# Mutating a nanobody against a putative Se/S carrier protein

The target was a putative Se/S carrier protein-like domain-containing protein from Carboxydocella, possibly a single domain of it.

Target sequence: MIRELIKLKNFCCLVFSSAQQALAAEHIVDTRALPALIIPTPRIITASCGLSLKCRLEDEATVTAVLRAEGIEPEACYICTEGQLPVLKWKGT

Starting nanobody (VHH): QVQLQESGGGLVQPGGSLRLSCAASGSSIDIYKMGWYRQAPGKQREPVAISYYFFLLEYAEPVKGRFTISRDNAQNKVYLQMNSLKPEDTAVYYCWLKEYGVPSGSWGQGTQVTVSS

Residues are numbered sequentially along each chain, not by an antibody scheme. The target site combined nonpolar side chains on helices (I2, L5, I6, L23), a loop (A33 to A36) and strands (L37 to P40, L51) with charged ones, notably R3, E26 and D30. Both chains have an aspartate at position 30.

All structures and effects described here came from computational predictions of the interface, not from measurements.

## F54M

Binder F54, in CDR2, only grazed target I6. With F54M in place, the target was predicted to be engaged better than by the starting design. Methionine packed against I6, perhaps because its flexible chain could settle where a rigid ring could not. This mutant became the current lead.

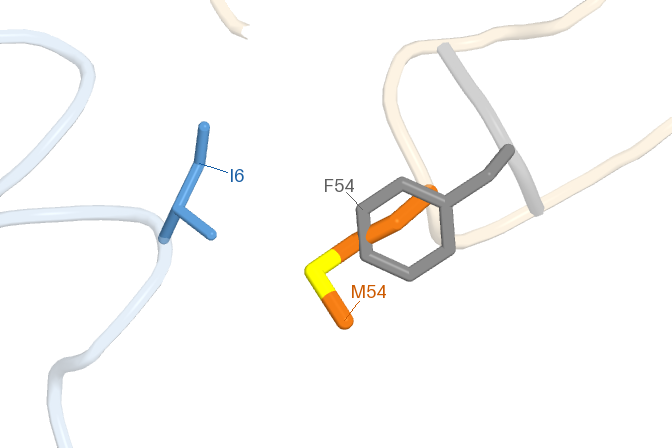
F54M beside target I6, with the old side chain gray, the new one orange and the target blue. The close-ups each come from a single predicted structure, whose polar contacts are dashed; some don't hold up in repeat predictions, and the text doesn't count them.

## F55V+L56F+E99N

In CDR2, F55 touched target I6 and I39, and L56 touched target I38 and L51; E99, in CDR3, brushed target D30. Binding was expected to stay level with the current lead, which was retained. V55 kept only I39, F56 kept only L51, and N99 remained peripheral, suggesting some tolerance for nonpolar exchanges in CDR2.

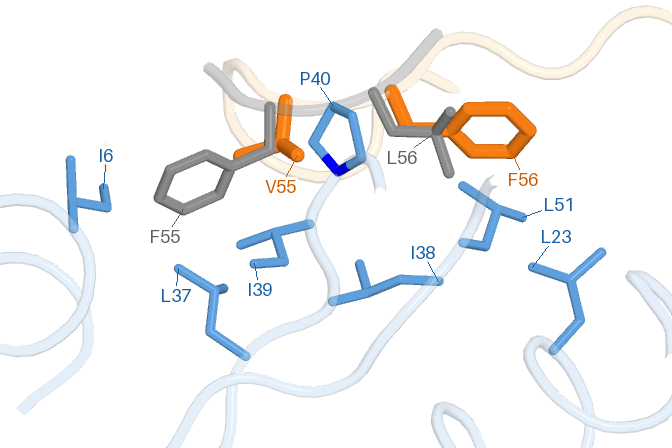
F55V+L56F near target I6, I38, I39 and L51.

## L56R+Y100M+G101P

L56 rested on target I38 and L51. In CDR3, Y100 packed against target I2, D30, A33 and L34 and hydrogen-bonded to the V29 and L34 backbone, while the G101 backbone bonded to target D30. The mutant showed a large predicted loss in affinity and was discarded. No reliable pose emerged. A charge on a nonpolar patch, the lost ring or proline's missing amide hydrogen could each have contributed.

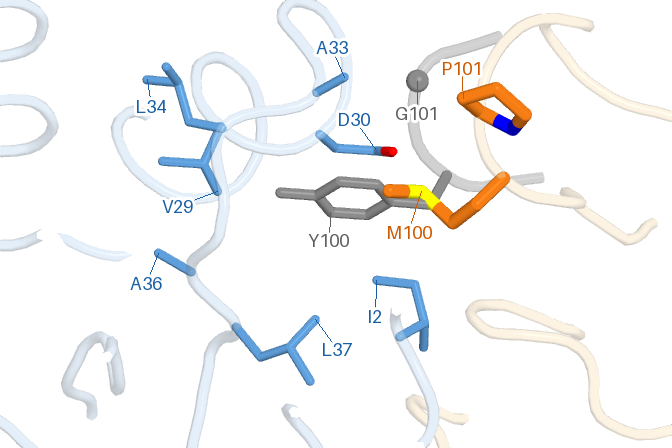
Y100M+G101P laid onto the earlier pose, near target V29, D30 and L34.

## E58Q+G101L

E58, in CDR2, grazed target L23, and G101 made backbone hydrogen bonds to target D30. The pair was predicted to enhance affinity and was carried forward. Q58 remained marginal, whereas L101 packed against target M1 and P35 in a shifted pose. Binder D30 traded its salt bridge with target R3 for contacts with I2. The new nonpolar packing may have helped, though neither mutation was tested alone.

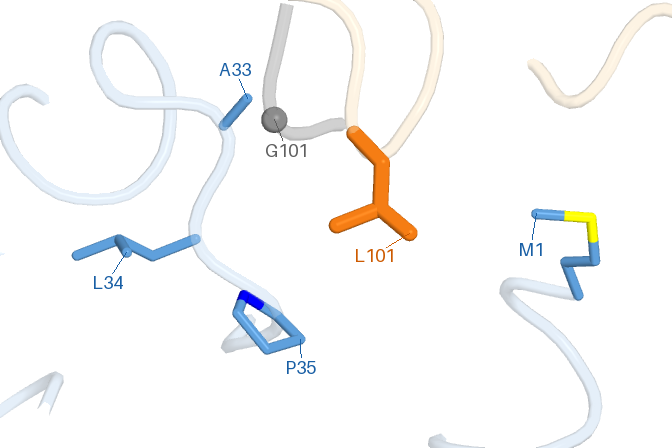
G101L near target M1 and P35, with the old binder laid onto the new pose.

## Y100F

Y100 now lay against target M1, I2 and L5. With Y100F in place, modelled engagement was far worse, and the current lead stood. F100 added target P35 and L37 to those contacts, but binder Y32 lost a hydrogen bond to target E26, and binder D30 returned from target I2 to R3. These mixed changes did not clearly explain the loss.

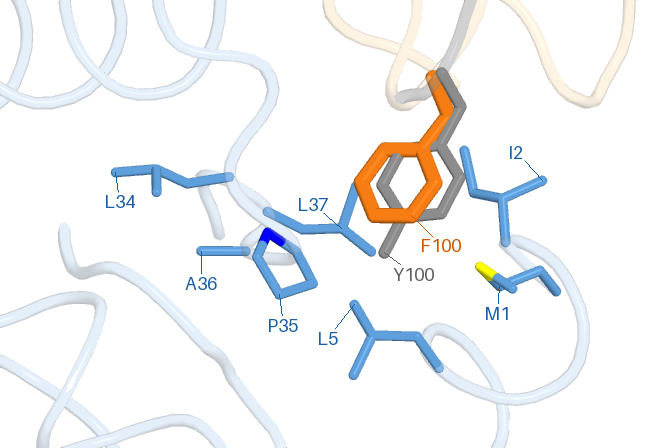
Y100F among target M1, I2, L5, P35 and L37.

## L56V+Y100F+S104D

L56 touched target I38, Y100 touched target M1, I2 and L5, and S104, in CDR3, had no lasting contact. Binding was expected to decrease sharply, and the mutant was dropped. It could not be placed confidently on the target. Y100F, already costly in this background, might have accounted for much of the loss.

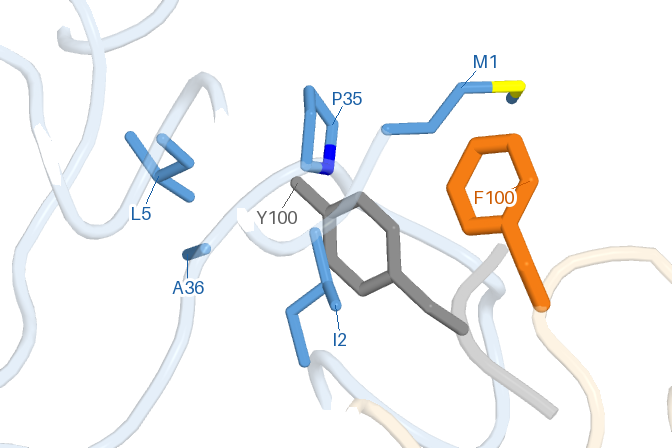
Y100F laid onto the earlier pose, near target M1, I2 and L5.

## L56V

Here L56, which packed against target I38, was mutated alone. The binder showed a large computed loss in affinity, so leucine stayed. With no dependable pose to inspect, one can only suppose that the shorter, beta-branched valine fitted this version of CDR2 poorly.

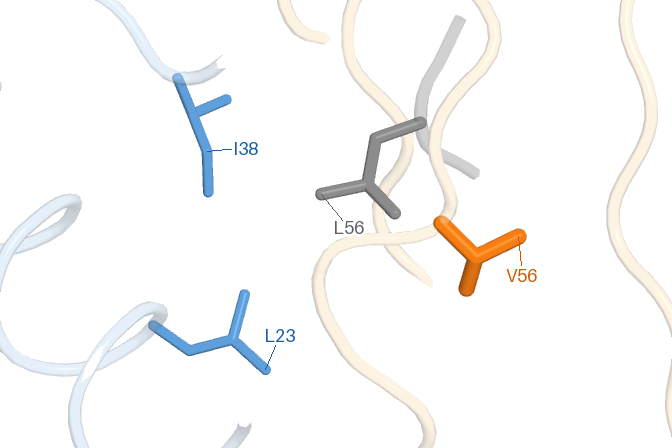
L56V near target L23 and I38.

## Y53V+F55G+Y100F

Y53, in CDR2, contacted target I2 and I6; F55 covered target I39, P40 and L51; Y100 met target M1, I2 and L5. The combination was predicted to enhance affinity and became the current lead. V53 kept both contacts, G55 made no steady one, and F100 packed against target I2, L5, P35 and L37. Binder D30 and I31 regained target R3. Since Y100F alone had fared badly, removing bulk from CDR2 plausibly let the interface accommodate it.

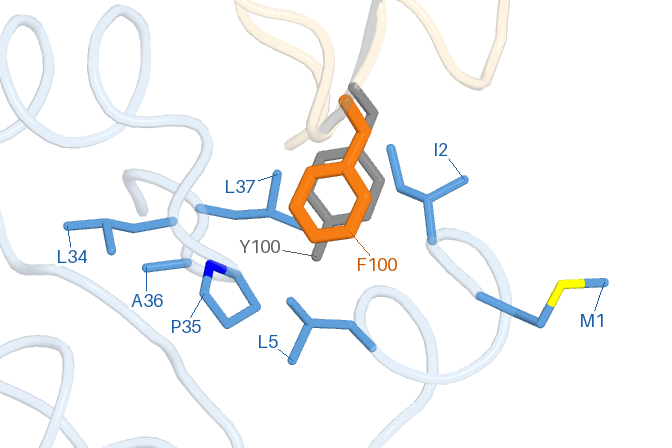
Y100F among target I2, L5, P35 and L37.

## Y52H

Y52, in CDR2, lay against target E26 and I38. With Y52H in place, the target was predicted to be engaged about as well as by the current lead, which was kept. Histidine preserved both contacts, so a smaller ring apparently sufficed.

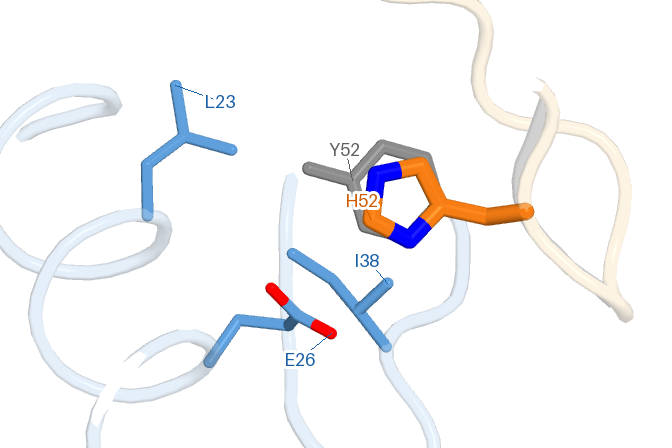
Y52H beside target L23, E26 and I38.

## V53T

V53 packed against target I2 and I6. Binding was expected to decrease with threonine, and valine stayed. T53 held I6 but lost I2. The two side chains have similar shapes, so the likely cost was placing a hydroxyl against nonpolar surface.

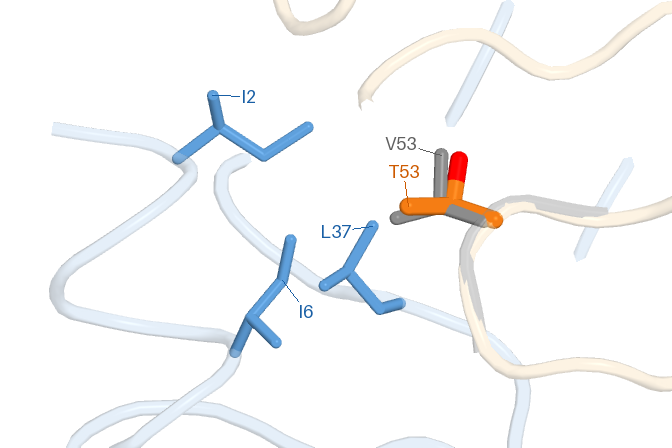
V53T near target I2, I6 and L37.

## L101V

L101 rested on target L34 and P35. After L101V, the binder showed a predicted loss in affinity, and the mutation was dropped. V101 made no lasting contact, and neighboring F100 lost target L5 and P35. Valine was probably too short to reach the loop.

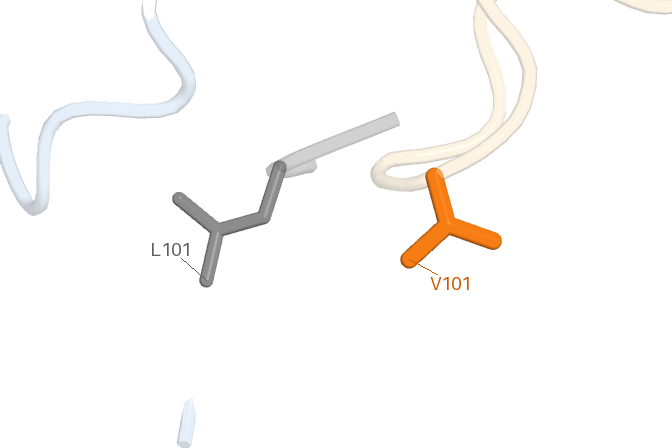
L101V, with the old binder laid onto the new pose and no target residue close enough to draw.

## I31E+K33H

In CDR1, I31 touched target I2 and R3, while K33 formed salt bridges with target E26 and D30. The pair was computed to reduce affinity and was set aside. E31 gained a salt bridge to R3, but H33 only brushed the two acids, and binder K98 lost its bridge to target D30. One new ion pair seemingly could not repay those lost.

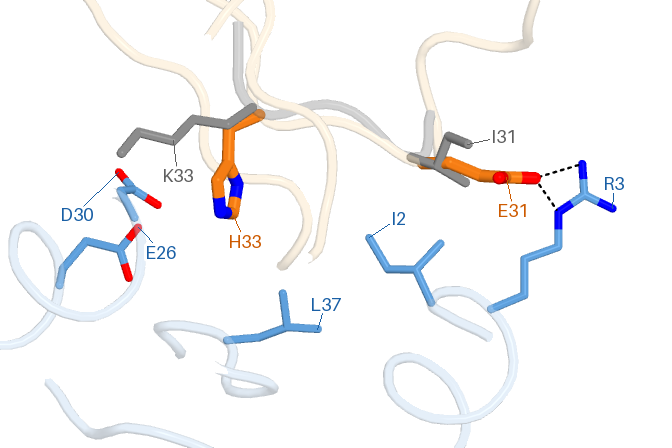
I31E+K33H near target I2, R3, E26 and D30.

## L101Q

L101 contacted target L34 and P35. With glutamine there, modelled engagement roughly matched the current lead, which stood. Q101 kept both contacts, packed against target A33 and hydrogen-bonded to its backbone. Taken with L101V, this suggested that reach mattered more here than strict hydrophobicity.

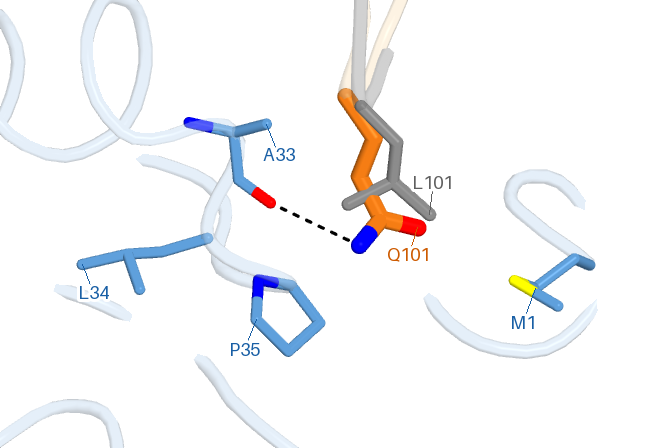
L101Q beside target A33, L34 and P35.

## Y52D

Y52 packed against target E26 and I38. Binding was expected to fall steeply with aspartate, so tyrosine remained. D52 put a negative charge near E26, and binder K98 lost its salt bridge to target D30. Repulsion and lost ring packing were likely causes, both of which histidine had avoided.

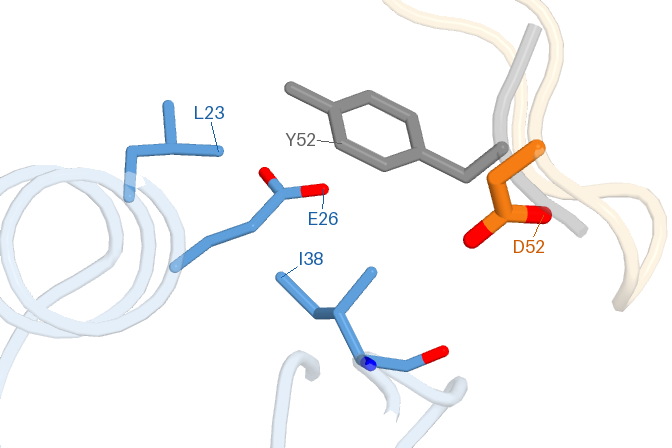
Y52D beside target L23, E26 and I38.

## K33L+L56G+F100S

K33 paired with target E26 and D30, L56 touched target I38 and L51, and F100 met target I2, L5, P35 and L37. The mutant showed a large predicted loss in affinity and was discarded. No convincing pose was found, probably because a charge and two nonpolar anchors vanished together; their shares could not be separated.

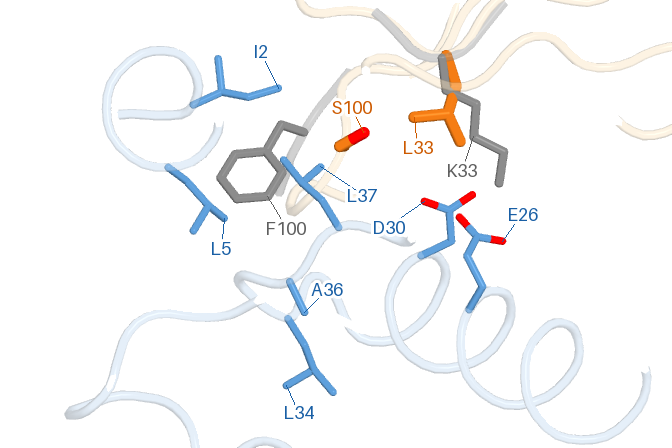
K33L+F100S laid onto the earlier pose, near target I2, L5, E26 and D30.

## L56V on the current lead

L56, now next to G55, lay against target I38 and L51. The mutation was predicted to enhance affinity and was adopted. V56 kept both contacts and added target I39 and P40. The same mutation had been very damaging before Y53V+F55G+Y100F. One plausible explanation is that removing the F55 ring freed those two target residues for valine.

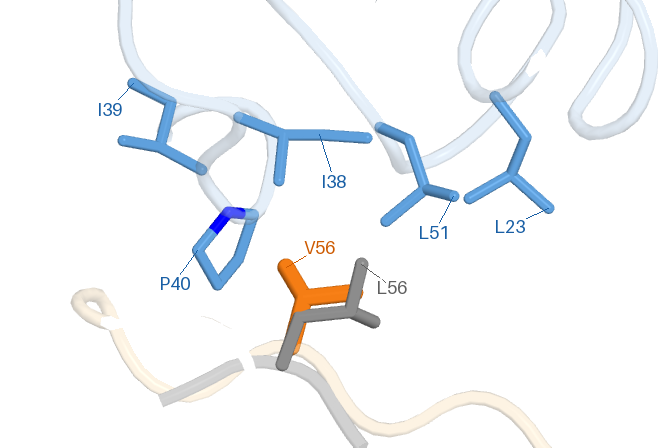
L56V among target I38, I39, P40 and L51.

## V53W

V53 sat against target I2 and I6. With V53W in place, predicted engagement was far worse than for the current lead, which was retained. W53 also reached target R3, while binder D30 lost its salt bridge there and binder I31 lost target I2 and R3. The bulky indole probably displaced these CDR1 contacts.

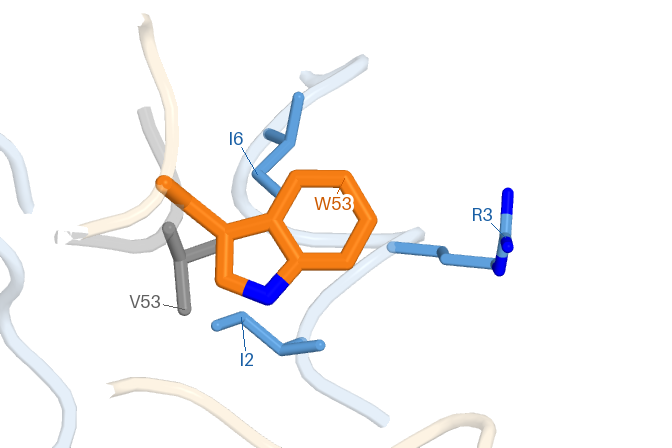
V53W near target I2, R3 and I6.

## The resulting design

The best design carried Y53V+F54M+F55G+L56V+E58Q+Y100F+G101L. Its interface was modelled confidently, and it was predicted to bind far better than the starting nanobody.

Final sequence: QVQLQESGGGLVQPGGSLRLSCAASGSSIDIYKMGWYRQAPGKQREPVAISYVMGVLQYAEPVKGRFTISRDNAQNKVYLQMNSLKPEDTAVYYCWLKEFLVPSGSWGQGTQVTVSS

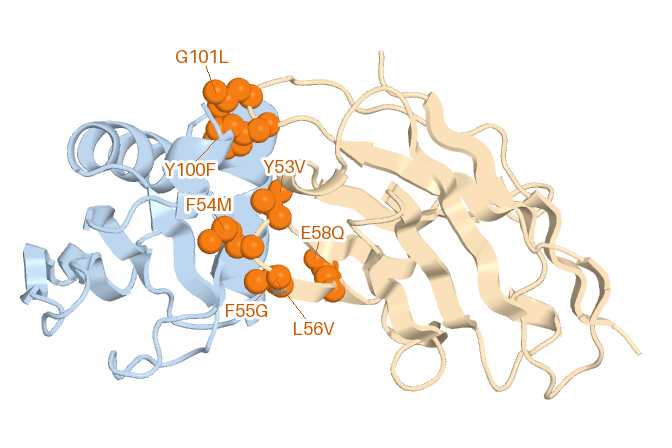
The final complex, with the target pale blue, the binder pale orange and the mutated side chains as orange spheres.

## What this target wants from a binder

The predictions favored broad nonpolar packing by modestly sized CDR2 side chains: V53 on target I2 and I6, M54 on target I6, L37 and I39, and V56, beside G55, on target I38 to P40 and L51. In CDR3, they favored an aromatic ring at 100 against target I2, L5, P35 and L37, and a side chain at 101 long enough to reach the target loop, either leucine or glutamine. Binder position 52 accepted tyrosine or histidine.

Complementary charges completed the modelled interface, with binder D30 facing target R3, binder K33 facing target E26 and D30, and binder K98 facing target D30.

The predictions disfavored an acid at binder position 52, threonine or tryptophan at 53, valine at 101, and both combinations that removed K33. F100 and V56 were favored only once positions 53 and 55 had been trimmed, so neither should be transferred without its surroundings.